# A nanobody against the active-site face of thioredoxin

The target was thioredoxin, a small protein that reduces disulfide bonds through a pair of cysteines. The nanobody's site covered the Trp-Cys-Gly-Pro stretch of the active-site motif, where a loop runs into a helix, along with neighbouring loops.

Target sequence: MGKYLNATDQNFKSEILDSDKVALVDFWAAWCGPCVMLGPTIEELAADYEGKAVIAKVNVDENPNTAAQYGIRSIPTMLIFKNGEVVDQMVGAMPKNMIAEKIDAQLA

Starting nanobody: QLQLVESGGGLVQAGGSMRLSCAASGTISNYLMGWHRQAPGKQRELVAKIAGSGTYYDDSVKGRFTISRDNTKNTVYLQMNSLKVEDTAVYYCAAAPGYALEYDYWGQGTQVTVSS

Folding the sequences together gives this model.
């Protein structure tokens, strides 16, 4: 298992919204090829940001309420949360360095 | 506009098998295709999805149902084995473009009735 958090309908508030840390949340599904290919990048980010930011994944088939709450219309989609609010969005797969840049912008 | 027409439903005894078909009016190769069902008095629920070679099944049907597609015939199938009375429902075919999470197109449904 990677070091990323498995966020669910049950733990999303406590682990993401109530967190003191910036959080990156990757919305994915097993049938989504690009989502699966992004997985290693998310694992690398989880290692790089250990202690600095929360790196999480939400499986949209298993957690439909969270996906609906944030209006996720397509996958992969990544949201960045700060102080319980969405502060950035990335639709589609992206290179690690672009994702890291957006996380870093929120850590200042 | 993509049109979807389900067929293959009917009456079957518990323990039996049935195959549903969903014929599409156009190319489906770039679509997420799904089967949903609605039993009397219940909300519509996901049964299975297919996108490319990736699949997903609801826990209630895993190991019994298989979704497949034939892109040359623009047709999606649901093979249903070991049928239970609880599988009785109207089965709907649905389609969404790409990796979208909302279905744009729905069929009219086909009734599956499983008798004990």

All structures and binding outcomes here were predicted by computer, and none came from an experiment. Residues are numbered sequentially along each chain, without an antibody numbering scheme.

In the starting model, the nanobody's Leu32 in CDR1, Lys49 and Ala51 in CDR2, and Tyr99 and Leu101 in CDR3 gathered around target Trp31. Lys49 also formed a salt bridge with target Asp61, against which nanobody Tyr56 rested. The CDR3 main chain hydrogen-bonded to the backbone of target Arg73 and Ile75.

In each round a script made one mutation in the reference, meaning the best nanobody up to that point.

## The CDR2 turn beside target Trp31

Round 1 made p.Ala51Gly, removing a methyl group that lay against target Trp31. This was predicted to be advantageous, and the variant became the reference. Gly51 hardly reached the tryptophan, but nanobody Gly52 and Ser53 now formed main-chain hydrogen bonds with it, and Ser53 also bonded to the backbone of target Ala30. Losing the methyl probably let the turn settle against the target's main chain.

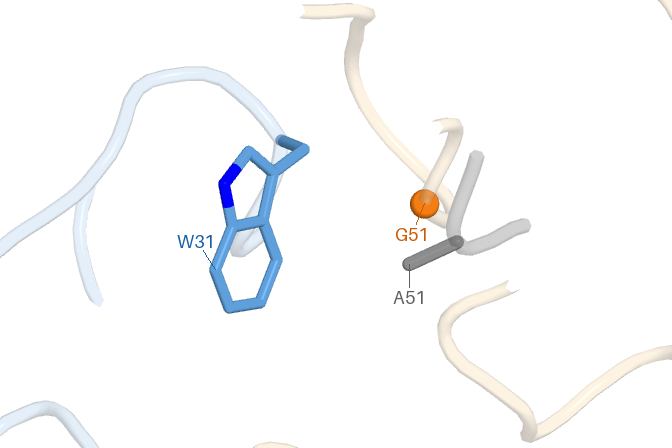
The p.Ala51Gly site, with the old side chain in gray, the new residue in orange and target Trp31 in blue. Dashes in these pictures mark polar contacts in a single prediction; the description keeps to bonds found in a majority of the models.

In round 2, p.Gly54Arg put a long, charged side chain where glycine had only grazed target Ala30 and Trp31. It was predicted to be damaging, so Gly54 stayed. The arginine lay against target Trp31 and Val36, but the hydrogen bonds just gained by Gly52 and Ser53 disappeared. The added packing seemed a poor exchange for the fit of the turn.

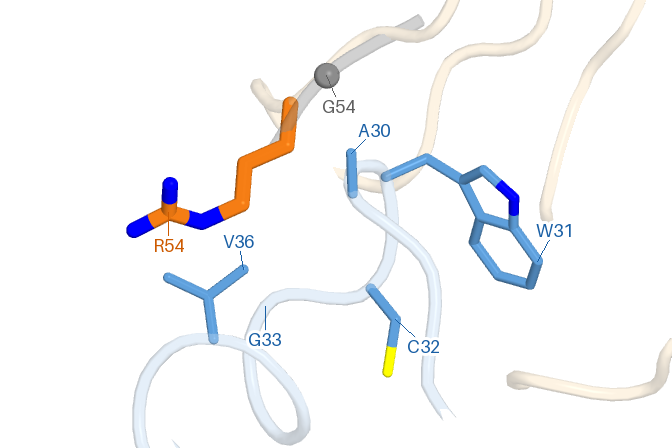
Close-up of p.Gly54Arg with target Ala30 to Gly33 and Val36.

Round 3 tried p.Ser53Ala, deleting a hydroxyl within hydrogen-bonding reach of the target backbone from Ala30 to Gly33. The change was predicted to be tolerated, with no real gain, and was not kept. Ala53 preserved the main-chain bond to target Trp31 and leaned on that residue, while nanobody Tyr99 lost contact with it. The backbone at position 53 apparently mattered more than the hydroxyl.

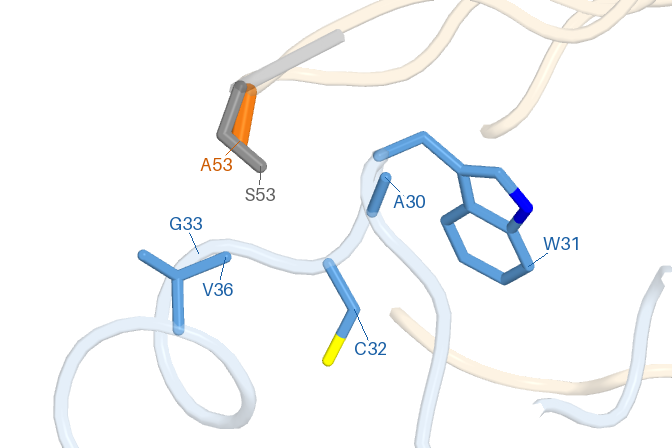
The p.Ser53Ala mutation beside target Ala30 to Gly33 and Val36.

Round 4 brought p.Gly52Ser, at a residue whose main chain bonded to that of target Trp31. Predicted to be advantageous, it joined Gly51 in the reference. Ser52 kept that bond and added one to the backbone of target Gly33, although a salt bridge between nanobody Glu102 and target Arg73 was lost. Backbone amides at the start of a helix often lack partners, which may be why a small hydroxyl suited this spot.

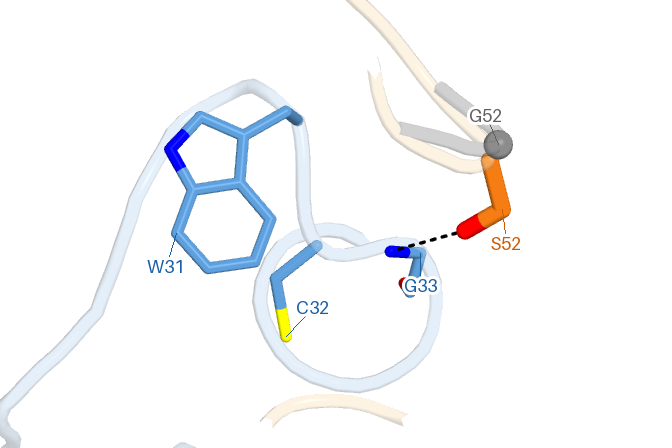
Target Trp31, Cys32 and Gly33 around p.Gly52Ser.

With p.Gly54Ser, round 5 placed a small polar residue at the glycine that skimmed target Ala30 and Trp31. The mutation was predicted to be severely damaging and was discarded. No reliable complex could be modelled. Since serine fared badly despite being much smaller than arginine, the turn may have needed a backbone conformation that only glycine adopts easily.

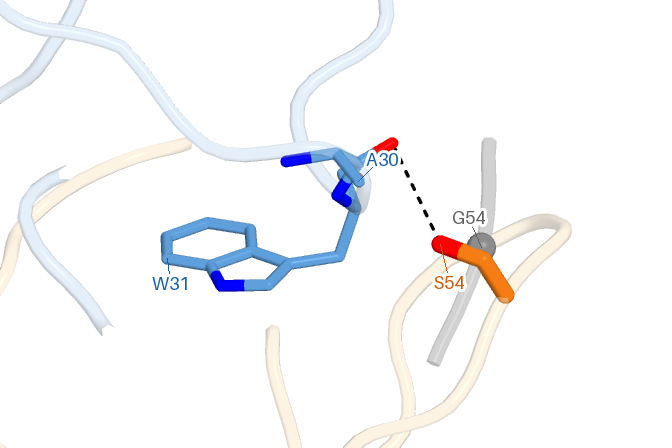
The p.Gly54Ser mutation next to target Ala30 and Trp31.

Round 6 introduced p.Gly51Trp where the glycine made only glancing contact with target Trp31. This was predicted to be very damaging, and the reference stood. The nanobody could not be placed with confidence, plausibly because an indole had no room where even alanine had been less favorable than glycine.

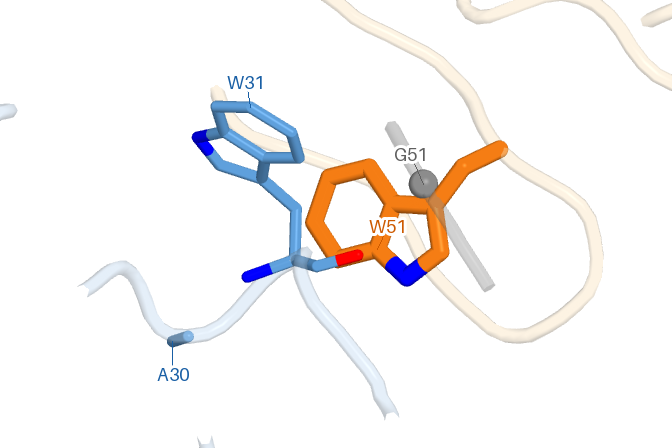
Close-up of p.Gly51Trp with target Ala30 and Trp31.

## CDR3 against target Pro34 and Ile75

Round 7 made p.Tyr99Met. The tyrosine had rested on target Cys32, Pro34 and Ile75, with a main-chain hydrogen bond to Ile75. Methionine was predicted to be tolerated, leaving the reference unchanged. It reproduced all of those contacts, suggesting that the aromatic ring contributed nothing special.

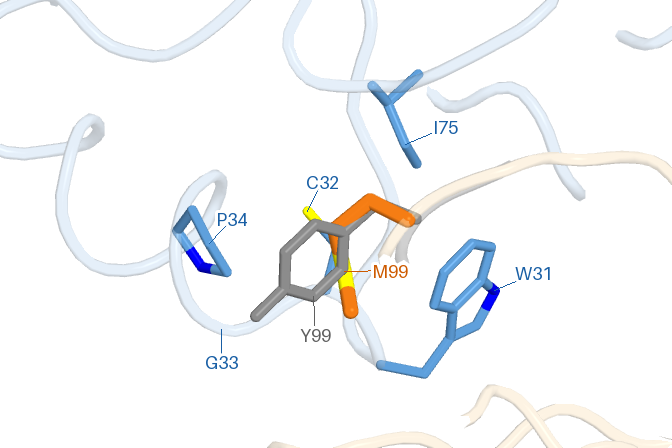
The p.Tyr99Met mutation with target Trp31 to Pro34 and Ile75.

In round 8, p.Tyr99Gly removed the same side chain from target Cys32, Pro34 and Ile75 altogether. The predicted effect was advantageous, and Gly99 was carried forward. Only the main-chain bond to Ile75 remained, so the contacts did not explain the gain. Glycine may have let the loop relax in a way that neither larger residue allowed.

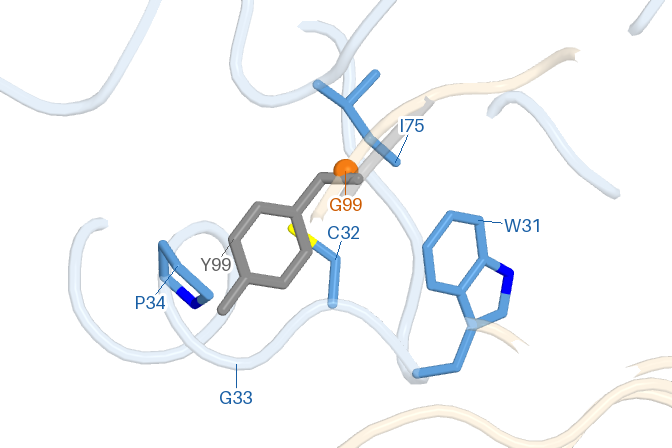
Target Trp31 to Pro34 and Ile75 around p.Tyr99Gly.

## CDR2 near target Ala30

Round 9 repeated p.Gly54Ser in the Gly99 background, where Gly54 still brushed target Ala30 and Trp31. Once more it was predicted to be severely damaging and was dropped. No dependable binding mode emerged, so the change in CDR3 had apparently not eased the constraint on CDR2.

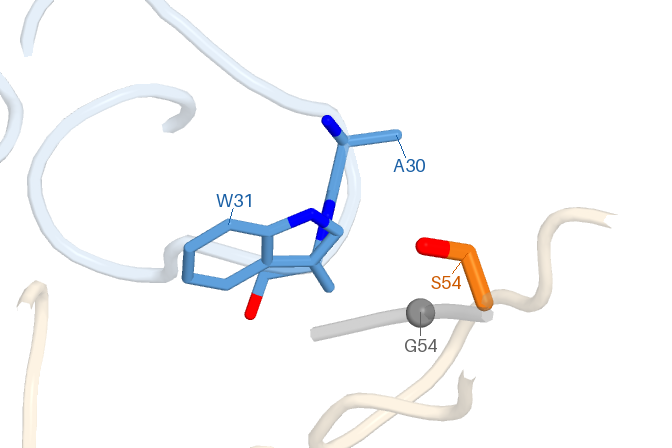
Target Ala30 and Trp31 beside p.Gly54Ser.

Round 10 tested p.Gly54Met, offering a flexible hydrophobic chain in place of that faint contact with target Ala30 and Trp31. Methionine was predicted to be highly damaging, and glycine remained. The complex could not be modelled reliably. Charged, polar and hydrophobic replacements had now all lost ground, which pointed to a need for glycine itself.

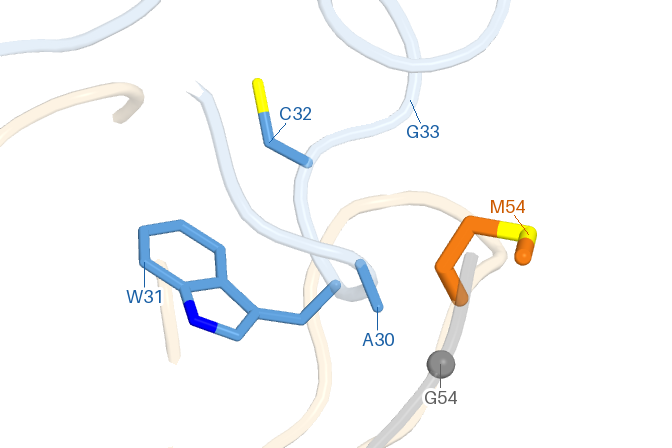
Close-up of p.Gly54Met with target Ala30 to Gly33.

## CDR3 at the edges of the site

Round 11 made p.Ala100Met at a residue in marginal contact with target Trp31, Arg73 and Ser74. It was predicted to be tolerated but brought no benefit, so Ala100 stayed. Methionine touched the same residues just as lightly, probably because the side chain pointed away from the target.

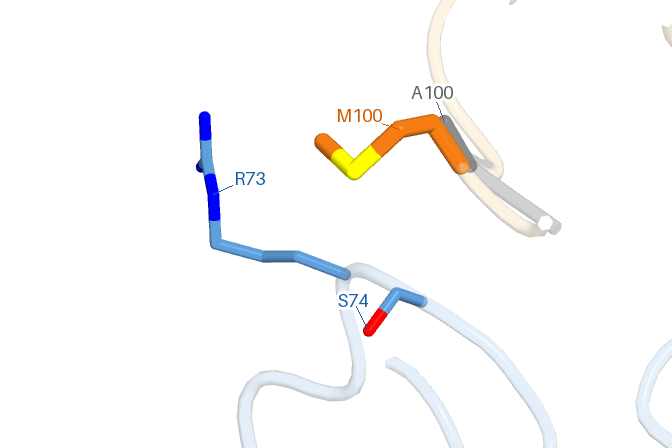
The p.Ala100Met mutation near target Arg73 and Ser74.

In round 12, p.Gly98Glu added an acidic side chain at a position with no consistent target contact. The glutamate was predicted to be advantageous and entered the reference. It hydrogen-bonded to the backbone of target Gly33 and lay against Pro34, while nanobody Tyr56 lost a hydrogen bond to the backbone of target Asp61. The amino end of a helix carries a partial positive charge, so a nearby carboxylate may have helped electrostatically, whatever its exact contacts.

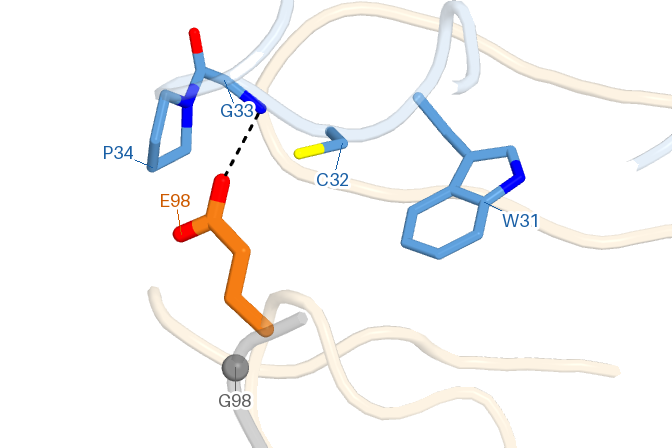
Target Trp31 to Pro34 alongside p.Gly98Glu.

## CDR2 along the active-site backbone

Round 13 applied p.Gly54Ser to the reference carrying Glu98, with Gly54 still just reaching target Ala30 and Trp31. The prediction was again one of severe damage, and serine was rejected. As before, no trustworthy complex resulted, suggesting that the need for glycine was local to the turn.

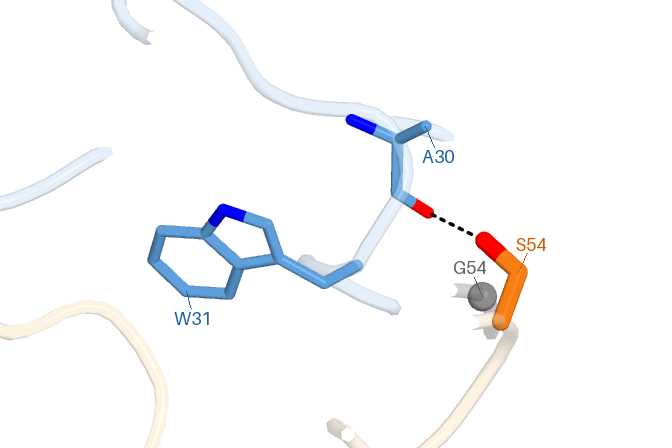
Close-up of p.Gly54Ser with target Ala30 and Trp31.

Round 14 returned to p.Ser53Ala. The serine bonded to the target backbone from Ala30 to Gly33 and by now also touched Val36. Alanine was again predicted to be tolerated, and Ser53 was retained. Ala53 held the main-chain bond to target Trp31 and sat against Trp31 and Val36, so modest nonpolar contact may have offset the missing hydroxyl.

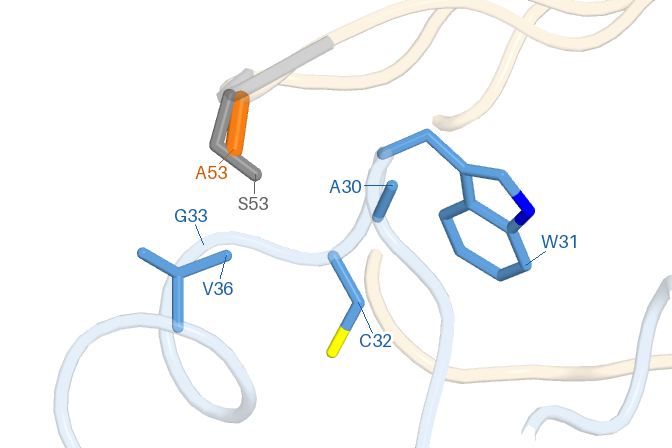
Target Ala30 to Gly33 and Val36 around p.Ser53Ala.

## The surroundings of target Trp31 and Asp61

Round 15 made p.Leu101Asp. The leucine had nestled among target Trp31, Ile72, Arg73 and Ile75, with its main chain bonded to that of Arg73. Aspartate was predicted to be severely damaging and was not adopted. No convincing placement of the nanobody was found. Despite the nearby arginine, this patch was largely hydrophobic, and burying a carboxylate there would probably be costly.

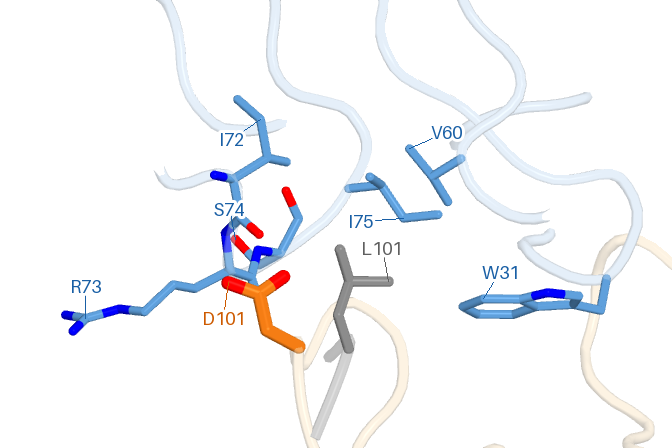
The p.Leu101Asp variant laid onto the reference pose, with target Trp31, Val60 and Ile72 to Ile75.

Round 16 tried p.Gly51Asn at the glycine lying just within reach of target Trp31. Predicted to be very damaging, it left the reference as it was. The variant gave no reliable complex. Together with the alanine and tryptophan results, this suggested that a side chain at position 51, polar or not, hindered the close approach of CDR2.

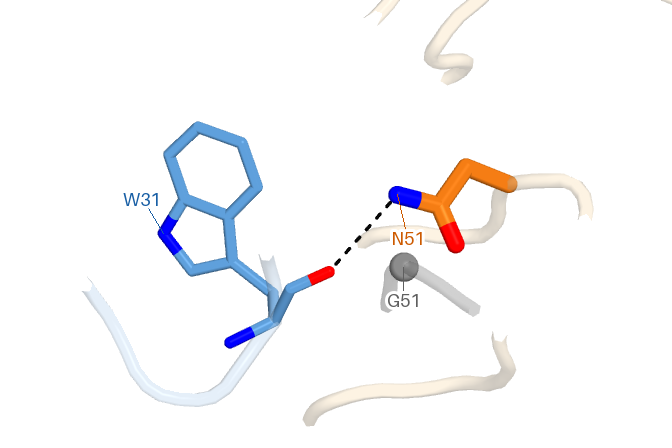
The p.Gly51Asn mutation beside target Trp31.

In round 17, p.Lys49Tyr replaced the lysine that ran along target Trp31 and paired with target Asp61. The substitution was predicted to be highly damaging, so Lys49 stayed. The binding mode became too uncertain to read contacts from. Lysine offered a slim aliphatic stem and a positive tip, and a bulky, neutral ring could presumably match neither the fit nor the charge.

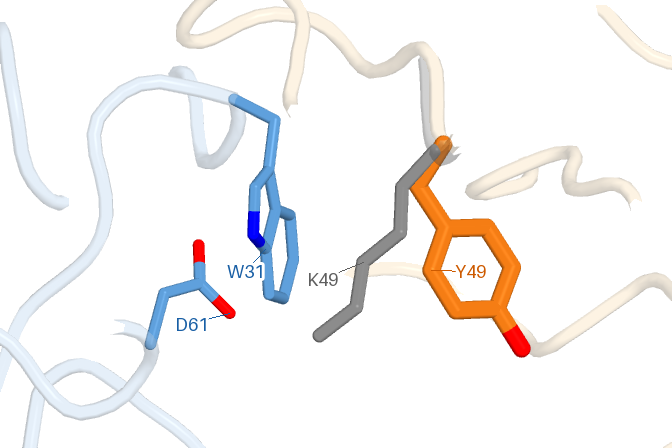
The p.Lys49Tyr variant superimposed on the reference pose, with target Trp31 and Asp61.

## CDR3 at the start of the target helix

Round 18 made p.Glu98Asp, shortening the side chain that bonded to the backbone of target Gly33 and rested on Pro34. It was predicted to be tolerated, with little difference either way, and Glu98 was kept. Aspartate only grazed target Cys32, Gly33 and Pro34. The benefit at this position may therefore have come from the negative charge, or from replacing a flexible glycine, more than from glutamate's particular contacts.

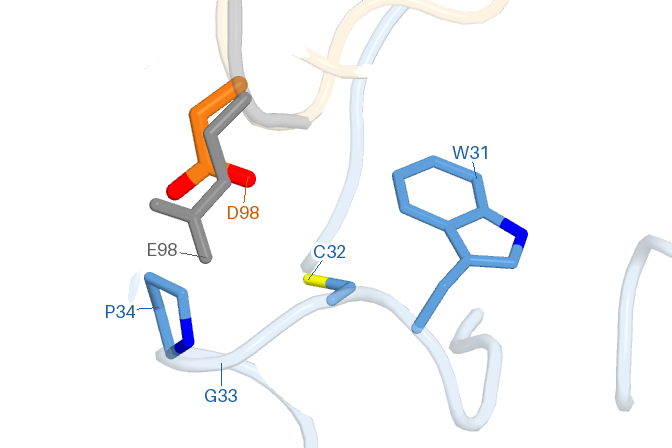
Close-up of p.Glu98Asp with target Trp31 to Pro34.

## The whole interface

The best design overall was p.Ala51Gly + p.Gly52Ser + p.Gly98Glu + p.Tyr99Gly. It was predicted to be far better than the starting nanobody, and its interface was modelled with confidence.

Final sequence: QLQLVESGGGLVQAGGSMRLSCAASGTISNYLMGWHRQAPGKQRELVAKIGSSGTYYDDSVKGRFTISRDNTKNTVYLQMNSLKVEDTAVYYCAAAPEGALEYDYWGQGTQVTVSS

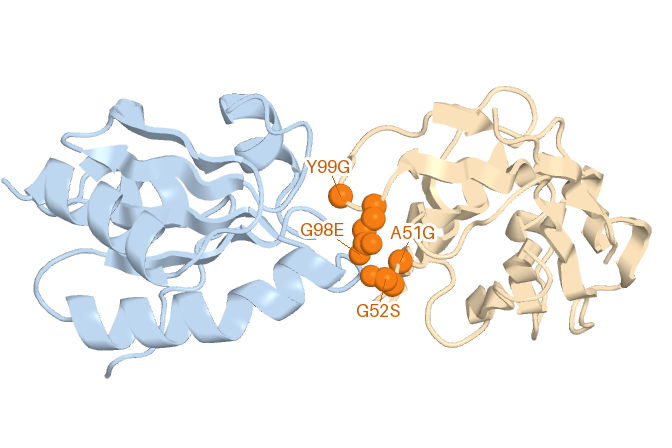
The final complex, with thioredoxin in pale blue, the nanobody in pale orange and the side chains that differ from the start as orange spheres.

The predictions favored a binder that surrounded target Trp31 with nonpolar surface while pairing with the exposed backbone nearby. Nanobody Leu32, Lys49 and Leu101 supplied that surface. Position 101 suited a hydrophobic residue that also reached target Ile72 and Ile75, and position 49 a long, positive one that reached target Asp61. Leu32 and Tyr56, the latter resting on Asp61, were never varied.

In CDR2, the predictions favored glycine at 51 and 54, serine at 52, and serine or alanine at 53, so that the turn could hydrogen-bond along the target's active-site backbone. In CDR3 they favored an acidic residue at 98 near the start of the target helix and glycine at 99, with the main chains of 99 and 101 bonded to target Ile75 and Arg73. Extra bulk at 100 added nothing. The changes to avoid, by these predictions, were side chains at 51 or 54, an acid in place of Leu101, and an aromatic ring in place of Lys49.